Engineer: The target is a Nudix hydrolase domain-containing protein from a Chitinophagaceae bacterium: MINQDGRILIRAGGGLVVNEKGEVLFMFRRGKWDLPKGKLDPGETLEACALREVTEETGVQKPELIKFLLITEHEYEERGLAIRKKTYWYLMKTNSHQPLVPQFEEDITELKWIGPDDYKIVQQNTYPGIIEVLKAGGIFY

The starting nanobody, numbered sequentially along its chain, is: QVQLQESGGGLVQPGGSLRLSCAASGSISSINIVGWYRQPPGKQREWVATIFPNGSTSYADSVKGRFAISRDNAKNTVYLQMNDLKPEDTAVYYCNAASMFDQSWGQGTQVTVSS

The two are predicted to dock like this:
């Protein structure tokens, strides 16, 4: 889909996934800590997309959707095409007692529950857009 | 920057009750996950209870059925009702926005359960 400024619009859904202990699920991908997210499929709602992508990328089963947080945007060029990606972020609850399965096909090499005592791991090595999501979830200032 | 302040601790006999308060300074209408934690004497801080924005709650096994976390959005305050208190509940209790990466822990509120 091309928006009015000539860029291809890609919509994605992502999850700020928090367990019962208040720890956030992060994934290590391509040298940085990131949150699970992925592109919207045809006919899918953004909520369903976010839930599906969380399960696919992390193995978390049936996360509970709590609320919408925000939209992050970034623009990039891929193979000569100008792209605007809008990621719709949702707060989700799950439990800590389940296996985590990183989706290696998406370059996810590690999954980690990160809590308040370990905050520097993410703060030192993540994307600015992820900081915005954490702030919207009331987790990071 | 939001600050959370604990209060309501004290000395209580086994079987007694206390209600802890976690009051926020500043606006936390978008802050949604609040947890209670405790540090027993000589031990590391441990998780006690969490409340989510939709009212969903979770508890550590050691306090299930005895403690209840609740939220009063109008007062910008989270409570921990502690019933049937036991000597092992003795600790400094802290509230924190769950996974607040850039805030230090507050001073906490002391709960002592002693006969």
């Amino acid at each position: 889909m091309i928006n009015q400024d000539g860029r291809i619009l890609i919509r994605a859904g992502g999850g700020l996934v928090v367990n019962e202990k208040g720890e956030v699920l992060f994934m290590f991908r391509r040298g940085k800590w990131d949150l699970p997210k992925g592109k919207l499929d045809p006919g899918e709602t953004l909520e369903a997309c976010a839930l599906r992508e969380v399960t696919e990328e992390t193995g978390v089963q049936k996360p509970e959707l709590i609320k919408f947080l925000l939209i992050t945007e970034h623009e990039y060029e891929e193979r000569g095409l100008a792209i605007r990606k809008k990621t719709y972020w949702y707060l989700m609850k799950t439990n800590s007692h389940q296996p985590l399965v990183p989706q290696f096909e998406e370059d996810i090499t590690e999954l980690k529950w990160i809590g308040p005592d370990d905050y520097k791991i993410v703060q030192q090595n993540t994307y600015p857009g992820i900081i915005e999501v954490l702030k919207a979830g009331g987790i990071f200032y | 920057q939001v600050q959370l302040q604990e209060s309501g601790g004290g000395l209580v006999q086994p079987g007694g009750s206390l209600r802890l308060s976690c009051a926020a300074s500043g606006s936390i209408s978008s802050i949604n996950i609040v947890g209670w934690y405790r540090q027993p004497p000589g031990k590391q801080r441990e998780w006690v209870a969490t409340i989510f924005p939709n009212g969903s709650t979770s508890y550590a096994d050691s306090v299930k059925g005895r403690f209840a976390i609740s939220r009063d959005n109008a007062k910008n305050t989270v409570y921990l009702q502690m019933n049937d208190l036991k000597p092992e509940d003795t600790a400094v209790y802290y509230c924190n926005a769950a996974s607040m990466f850039d805030q230090s822990w507050g001073q906490g509120t002391q709960v002592t359960v002693s006969s």

Analyst: Every structure and outcome here is a computed prediction, not an assay result.

Engineer: Does A98G+S99Q, in CDR3, compromise binding relative to the starting design?

Analyst: No, it's a predicted improvement, and becomes the baseline. Position 98 stays at the edge of contact, while Q99 rests against target I139, which serine only grazed. The longer side chain may fill that space better, though either swap could be responsible.

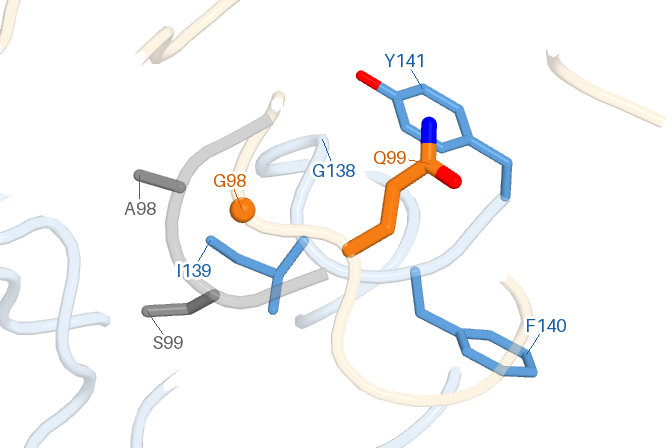
A98G+S99Q near target G138 to Y141, with the old binder overlaid on the new pose, old side chains gray, new ones orange and target residues blue. Here and below, any dashes link polar atoms that lie close in one sampled model; only those that persist from model to model count as bonds in the text.

Engineer: Were the binder to carry I33P+A97G, how would it fare?

Analyst: Likely far worse than the baseline. In CDR1, I33 lies against target V18 and L91; proline loses L91 and only brushes V18 and G22. G97 in CDR3 gives up a faint touch on target Y141, and binder S58 loses its hydrogen bond to target K93. Reduced hydrophobic cover is a plausible cause.

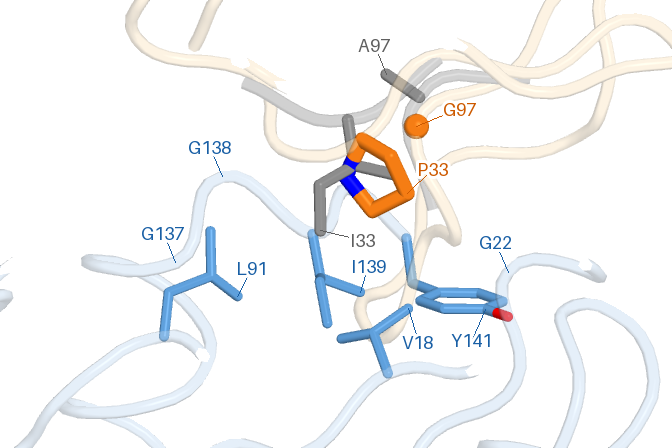
I33P+A97G with target V18, L91 and Y141.

Engineer: Does N96I+G98D, in CDR3, hurt binding?

Analyst: Yes, the predicted loss is large. Isoleucine meets target P116 as asparagine did, and D98 only skims target G138 to F140. The contacts don't explain much, though a carboxylate beside this nonpolar stretch could be costly.

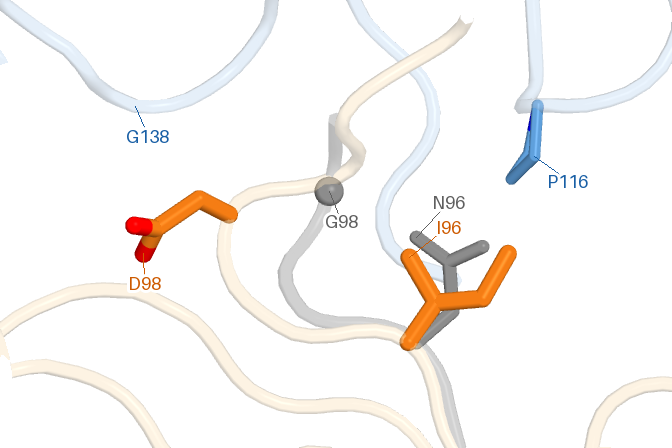
N96I+G98D with target P116 and G138, the old binder overlaid on the new pose.

Engineer: Does S58K+M100F compromise binding?

Analyst: Yes, severely, in the model. K58 in CDR2 still touches target E20 but loses serine's hydrogen bond to target K93, and the two lysines may repel. F100 leans on target F140 but lacks methionine's backbone hydrogen bond with I139, and binder F101 comes off target L134.

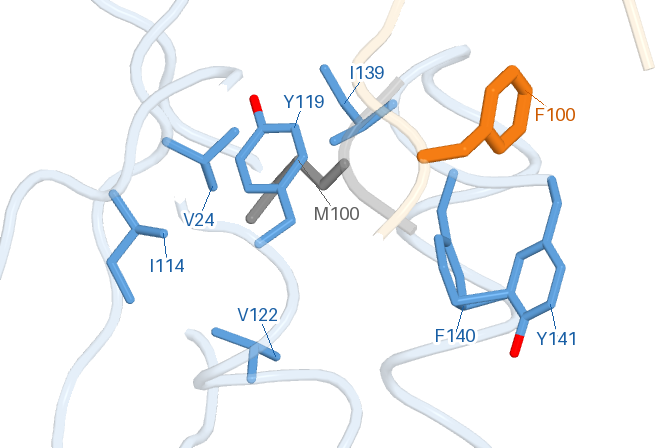
M100F with target Y119, I139 and F140.

Engineer: How would the binder fare with Q99F+M100E?

Analyst: Likely better, so this is the new baseline. F99 lies against target Y119 and forms backbone hydrogen bonds with I139 and Y141. E100 gives up the backbone bond to I139 and just grazes Y141, while binder F101 leaves target Y119 and L134. CDR3 seems to gain by anchoring through position 99, though the swaps can't be separated.

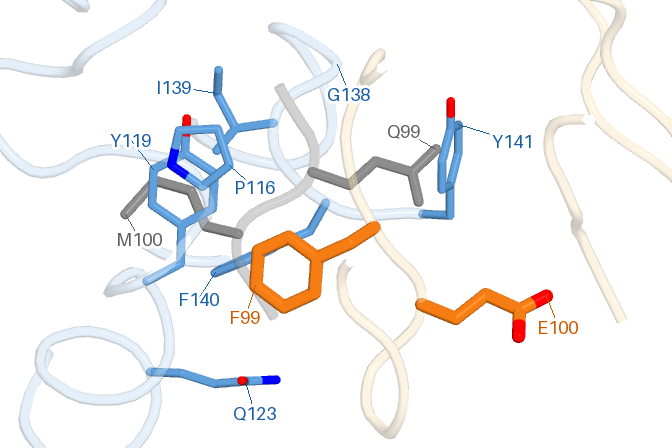
Q99F+M100E with target Y119, I139 and Y141.

Engineer: Does G98Y+F99N hurt binding?

Analyst: Yes, it's predicted to hurt badly, and the model can't place the binder reliably. A large ring replaces glycine beside target G138, I139 and Y141, while the ring that met Y119 disappears. Crowding or lost packing could be responsible.

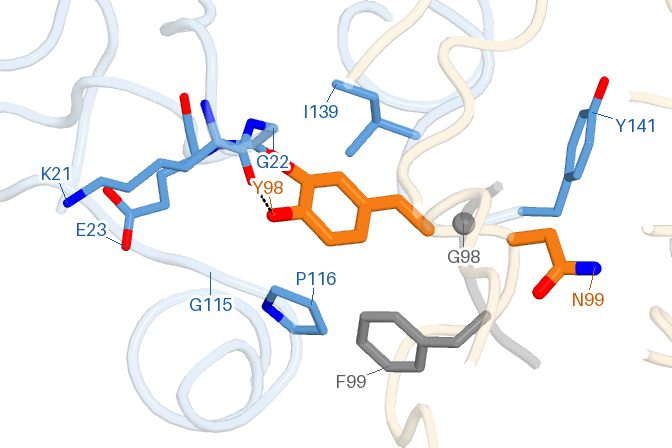
G98Y+F99N with target G22, P116, I139 and Y141.

Engineer: Does N54F+G98M compromise binding?

Analyst: Yes, it's predicted to be far worse, and the pose moves. F54 in CDR2 touches target I66 and K67 but cannot keep asparagine's hydrogen bond to E64. M98 reaches target P116, Y119 and I139 and pairs with F140's backbone. However, binder F99 loses its backbone bond to target I139, and binder W47 its bond to target E20. The new contacts apparently don't repay those losses.

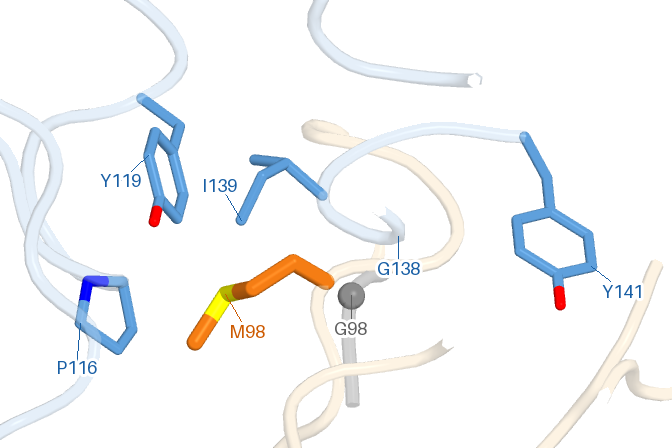
G98M with target P116, Y119 and I139.

Engineer: Were the binder to carry G98V+F99Q, how would it do?

Analyst: Likely far worse, with no dependable pose. Glutamine served at 99 earlier, beside glycine, so suspicion falls on valine. Every replacement of G98 has fared badly, albeit with a partner swap, suggesting that the loop needs glycine's small size or backbone freedom.

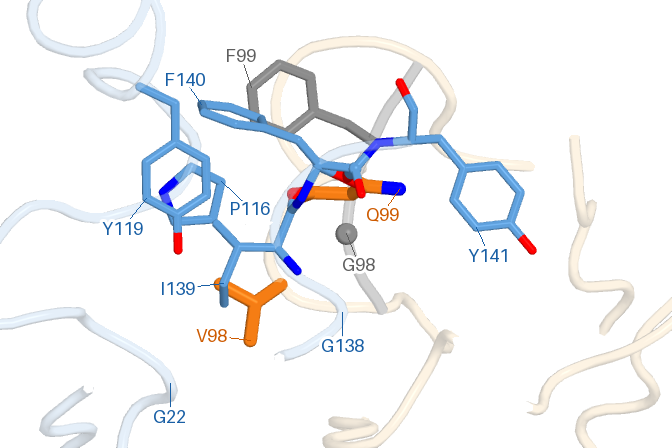
G98V+F99Q with target Y119 and G138 to Y141.

Engineer: Does F52Y+S58Y+F99L hurt binding?

Analyst: Yes, heavily, by prediction, and the binder's placement becomes uncertain. In the baseline, F52 in CDR2 sits against target V18 and K93, S58 against E20, and F99 against Y119. Extra bulk may crowd CDR2, but no single swap can be blamed.

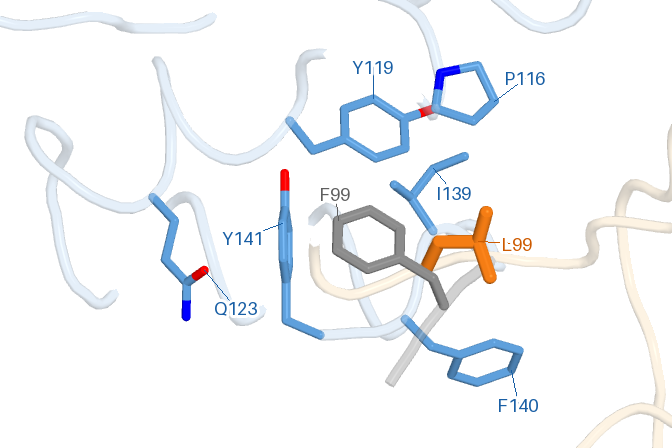
F99L with target Y119, Q123 and Y141.

Engineer: Does F99Y+S104Y compromise binding?

Analyst: Yes, a steep drop is predicted. Y99 keeps the backbone bond with target I139 and touches F140, but loses Y119 and the bond with Y141. Neither residue at 104 in CDR3 holds a stable target contact, so the loosened anchor at 99 is the likelier cause.

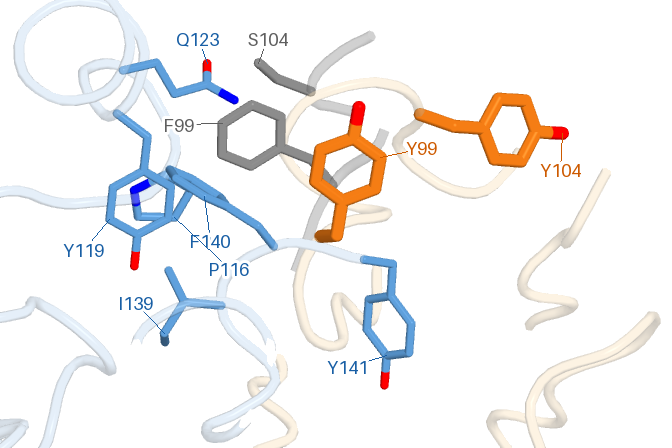
F99Y+S104Y with target Y119, I139, F140 and Y141.

Engineer: How would T50R+F99Y fare?

Analyst: Likely far worse, and no trustworthy pose emerges. Besides repeating the suspect tyrosine, it removes the CDR2 threonine that hydrogen-bonds to target E20's backbone. Arginine may be too long for that close approach.

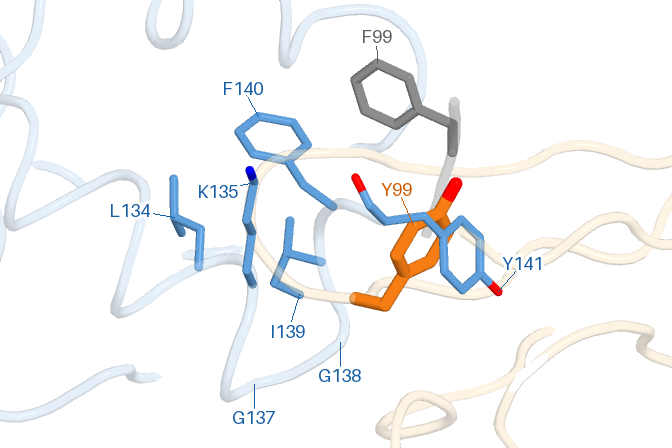
F99Y with target G138 to Y141, the variant overlaid on the earlier pose.

Engineer: Does T50K+N96E hurt binding?

Analyst: Yes, a large loss is expected, again without a reliable pose. T50's hydroxyl is gone, and a charge replaces the asparagine against target P116. Although target E20 is acidic, T50 bonds to its backbone, which may be why neither variant with a long cation here helps.

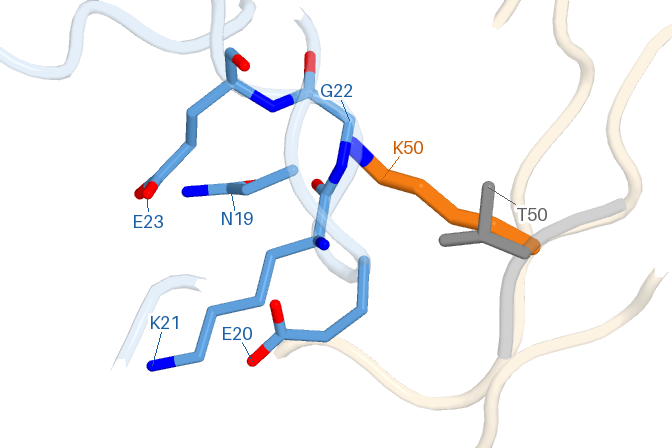
T50K with target N19 to E23, the variant overlaid on the earlier pose.

Engineer: Does F52S+E100K compromise binding?

Analyst: Yes, greatly, in the prediction, which settles on no clear pose. Serine is too small to cover target V18 and K93 as phenylalanine did. E100 only grazed target Y141, so the missing ring is the more obvious suspect, though the charge reversal may contribute.

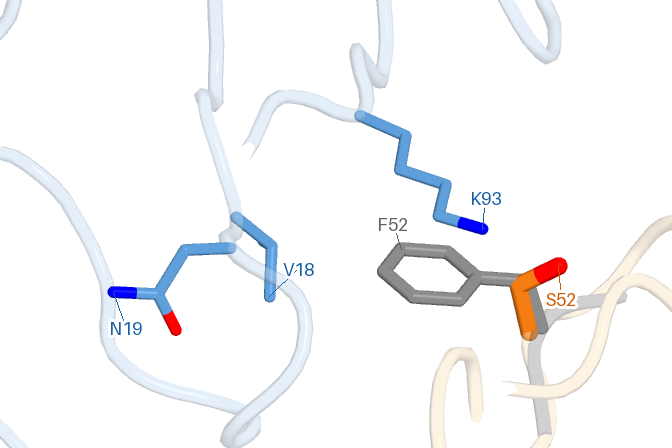
F52S with target V18, N19 and K93, the variant overlaid on the earlier pose.

Engineer: Were the binder to carry I33R+P53V, how would it fare?

Analyst: Likely far worse. R33 trades target V18 and L91 for G22. In CDR2, P53 nestled against target I66 and L91, whereas valine only brushes I66. Binder N32 picks up target L91 and binder Q1 replaces V2 at target Y141, but binder N96 and W105 lose packing against target P116 and D117. As with proline at 33, uncovering the hydrophobic patch seems costly.

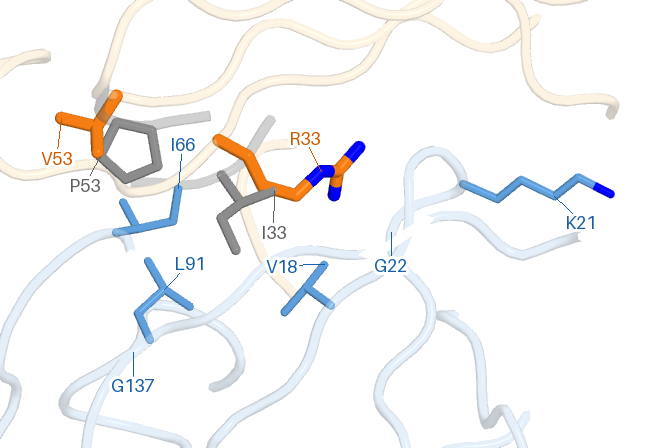
I33R+P53V with target V18, G22, I66 and L91.

Engineer: Does S58D+F99Q+F101K hurt binding?

Analyst: No, it's predicted to help, and all three swaps are kept. D58 stays against target E20 and adds a salt bridge to K93. Q99 preserves the Y119 contact and the backbone bonds with I139 and Y141, and its amide hydrogen-bonds to target Q123, which K101 touches more lightly than phenylalanine did. Binder E100 settles against target Y141, and binder S104 bonds to target P116's backbone. The added polar pairings plausibly explain the gain, but none is isolated.

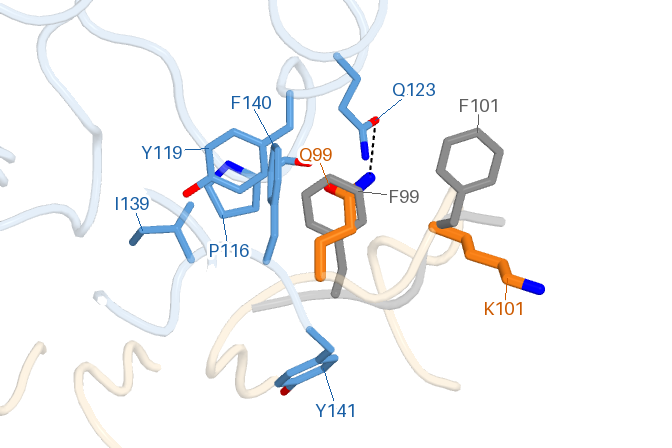
F99Q+F101K with target Y119, Q123, I139 and Y141.

Engineer: Which design is best overall?

Analyst: That one, which carries S58D+A98G+S99Q+M100E+F101K relative to the start. It is predicted to bind far better than the starting design, with a confidently modelled interface.

Its sequence is: QVQLQESGGGLVQPGGSLRLSCAASGSISSINIVGWYRQPPGKQREWVATIFPNGSTDYADSVKGRFAISRDNAKNTVYLQMNDLKPEDTAVYYCNAGQEKDQSWGQGTQVTVSS

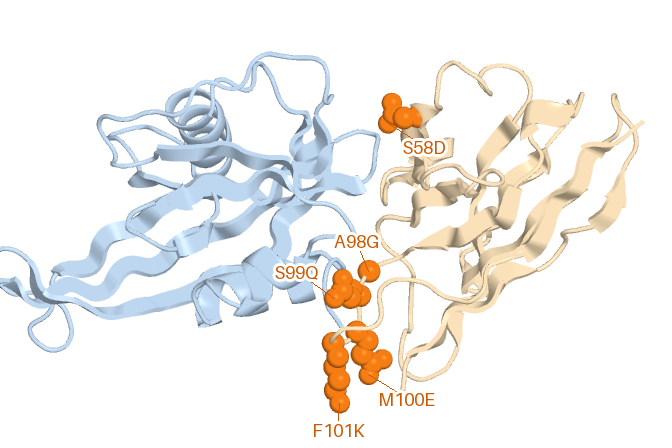
The whole final complex, with the target pale blue, the binder pale orange and side chains that differ from the start as orange spheres.

Engineer: What does this target want from a binder?

Analyst: The predictions favor a CDR3 that pairs backbone to backbone with target I139 and Y141. That goes with glycine at binder position 98 and a side chain at 99 that lies against target Y119: phenylalanine, or glutamine, which also reaches Q123. Glutamate at 100 and lysine at 101 are compatible with this arrangement.

They also favor hydrophobic cover of target V18, I66 and L91 by binder I33, F52 and P53. Around that patch belong short polar side chains: binder T50 for target E20's backbone, N54 for E64, and S56 and D58 for K93. The binder's framework contributes too, with Y37 and W47 bonding to the backbone of target K21 and E20, and R45 and W105 holding target D117.

Since the swaps always came in combination, the cautions are inferences. The predictions disfavor bulk at 98, tyrosine at 99, long cations at 50, lysine or tyrosine at 58, and giving up the hydrophobic side chains at 33 and 52.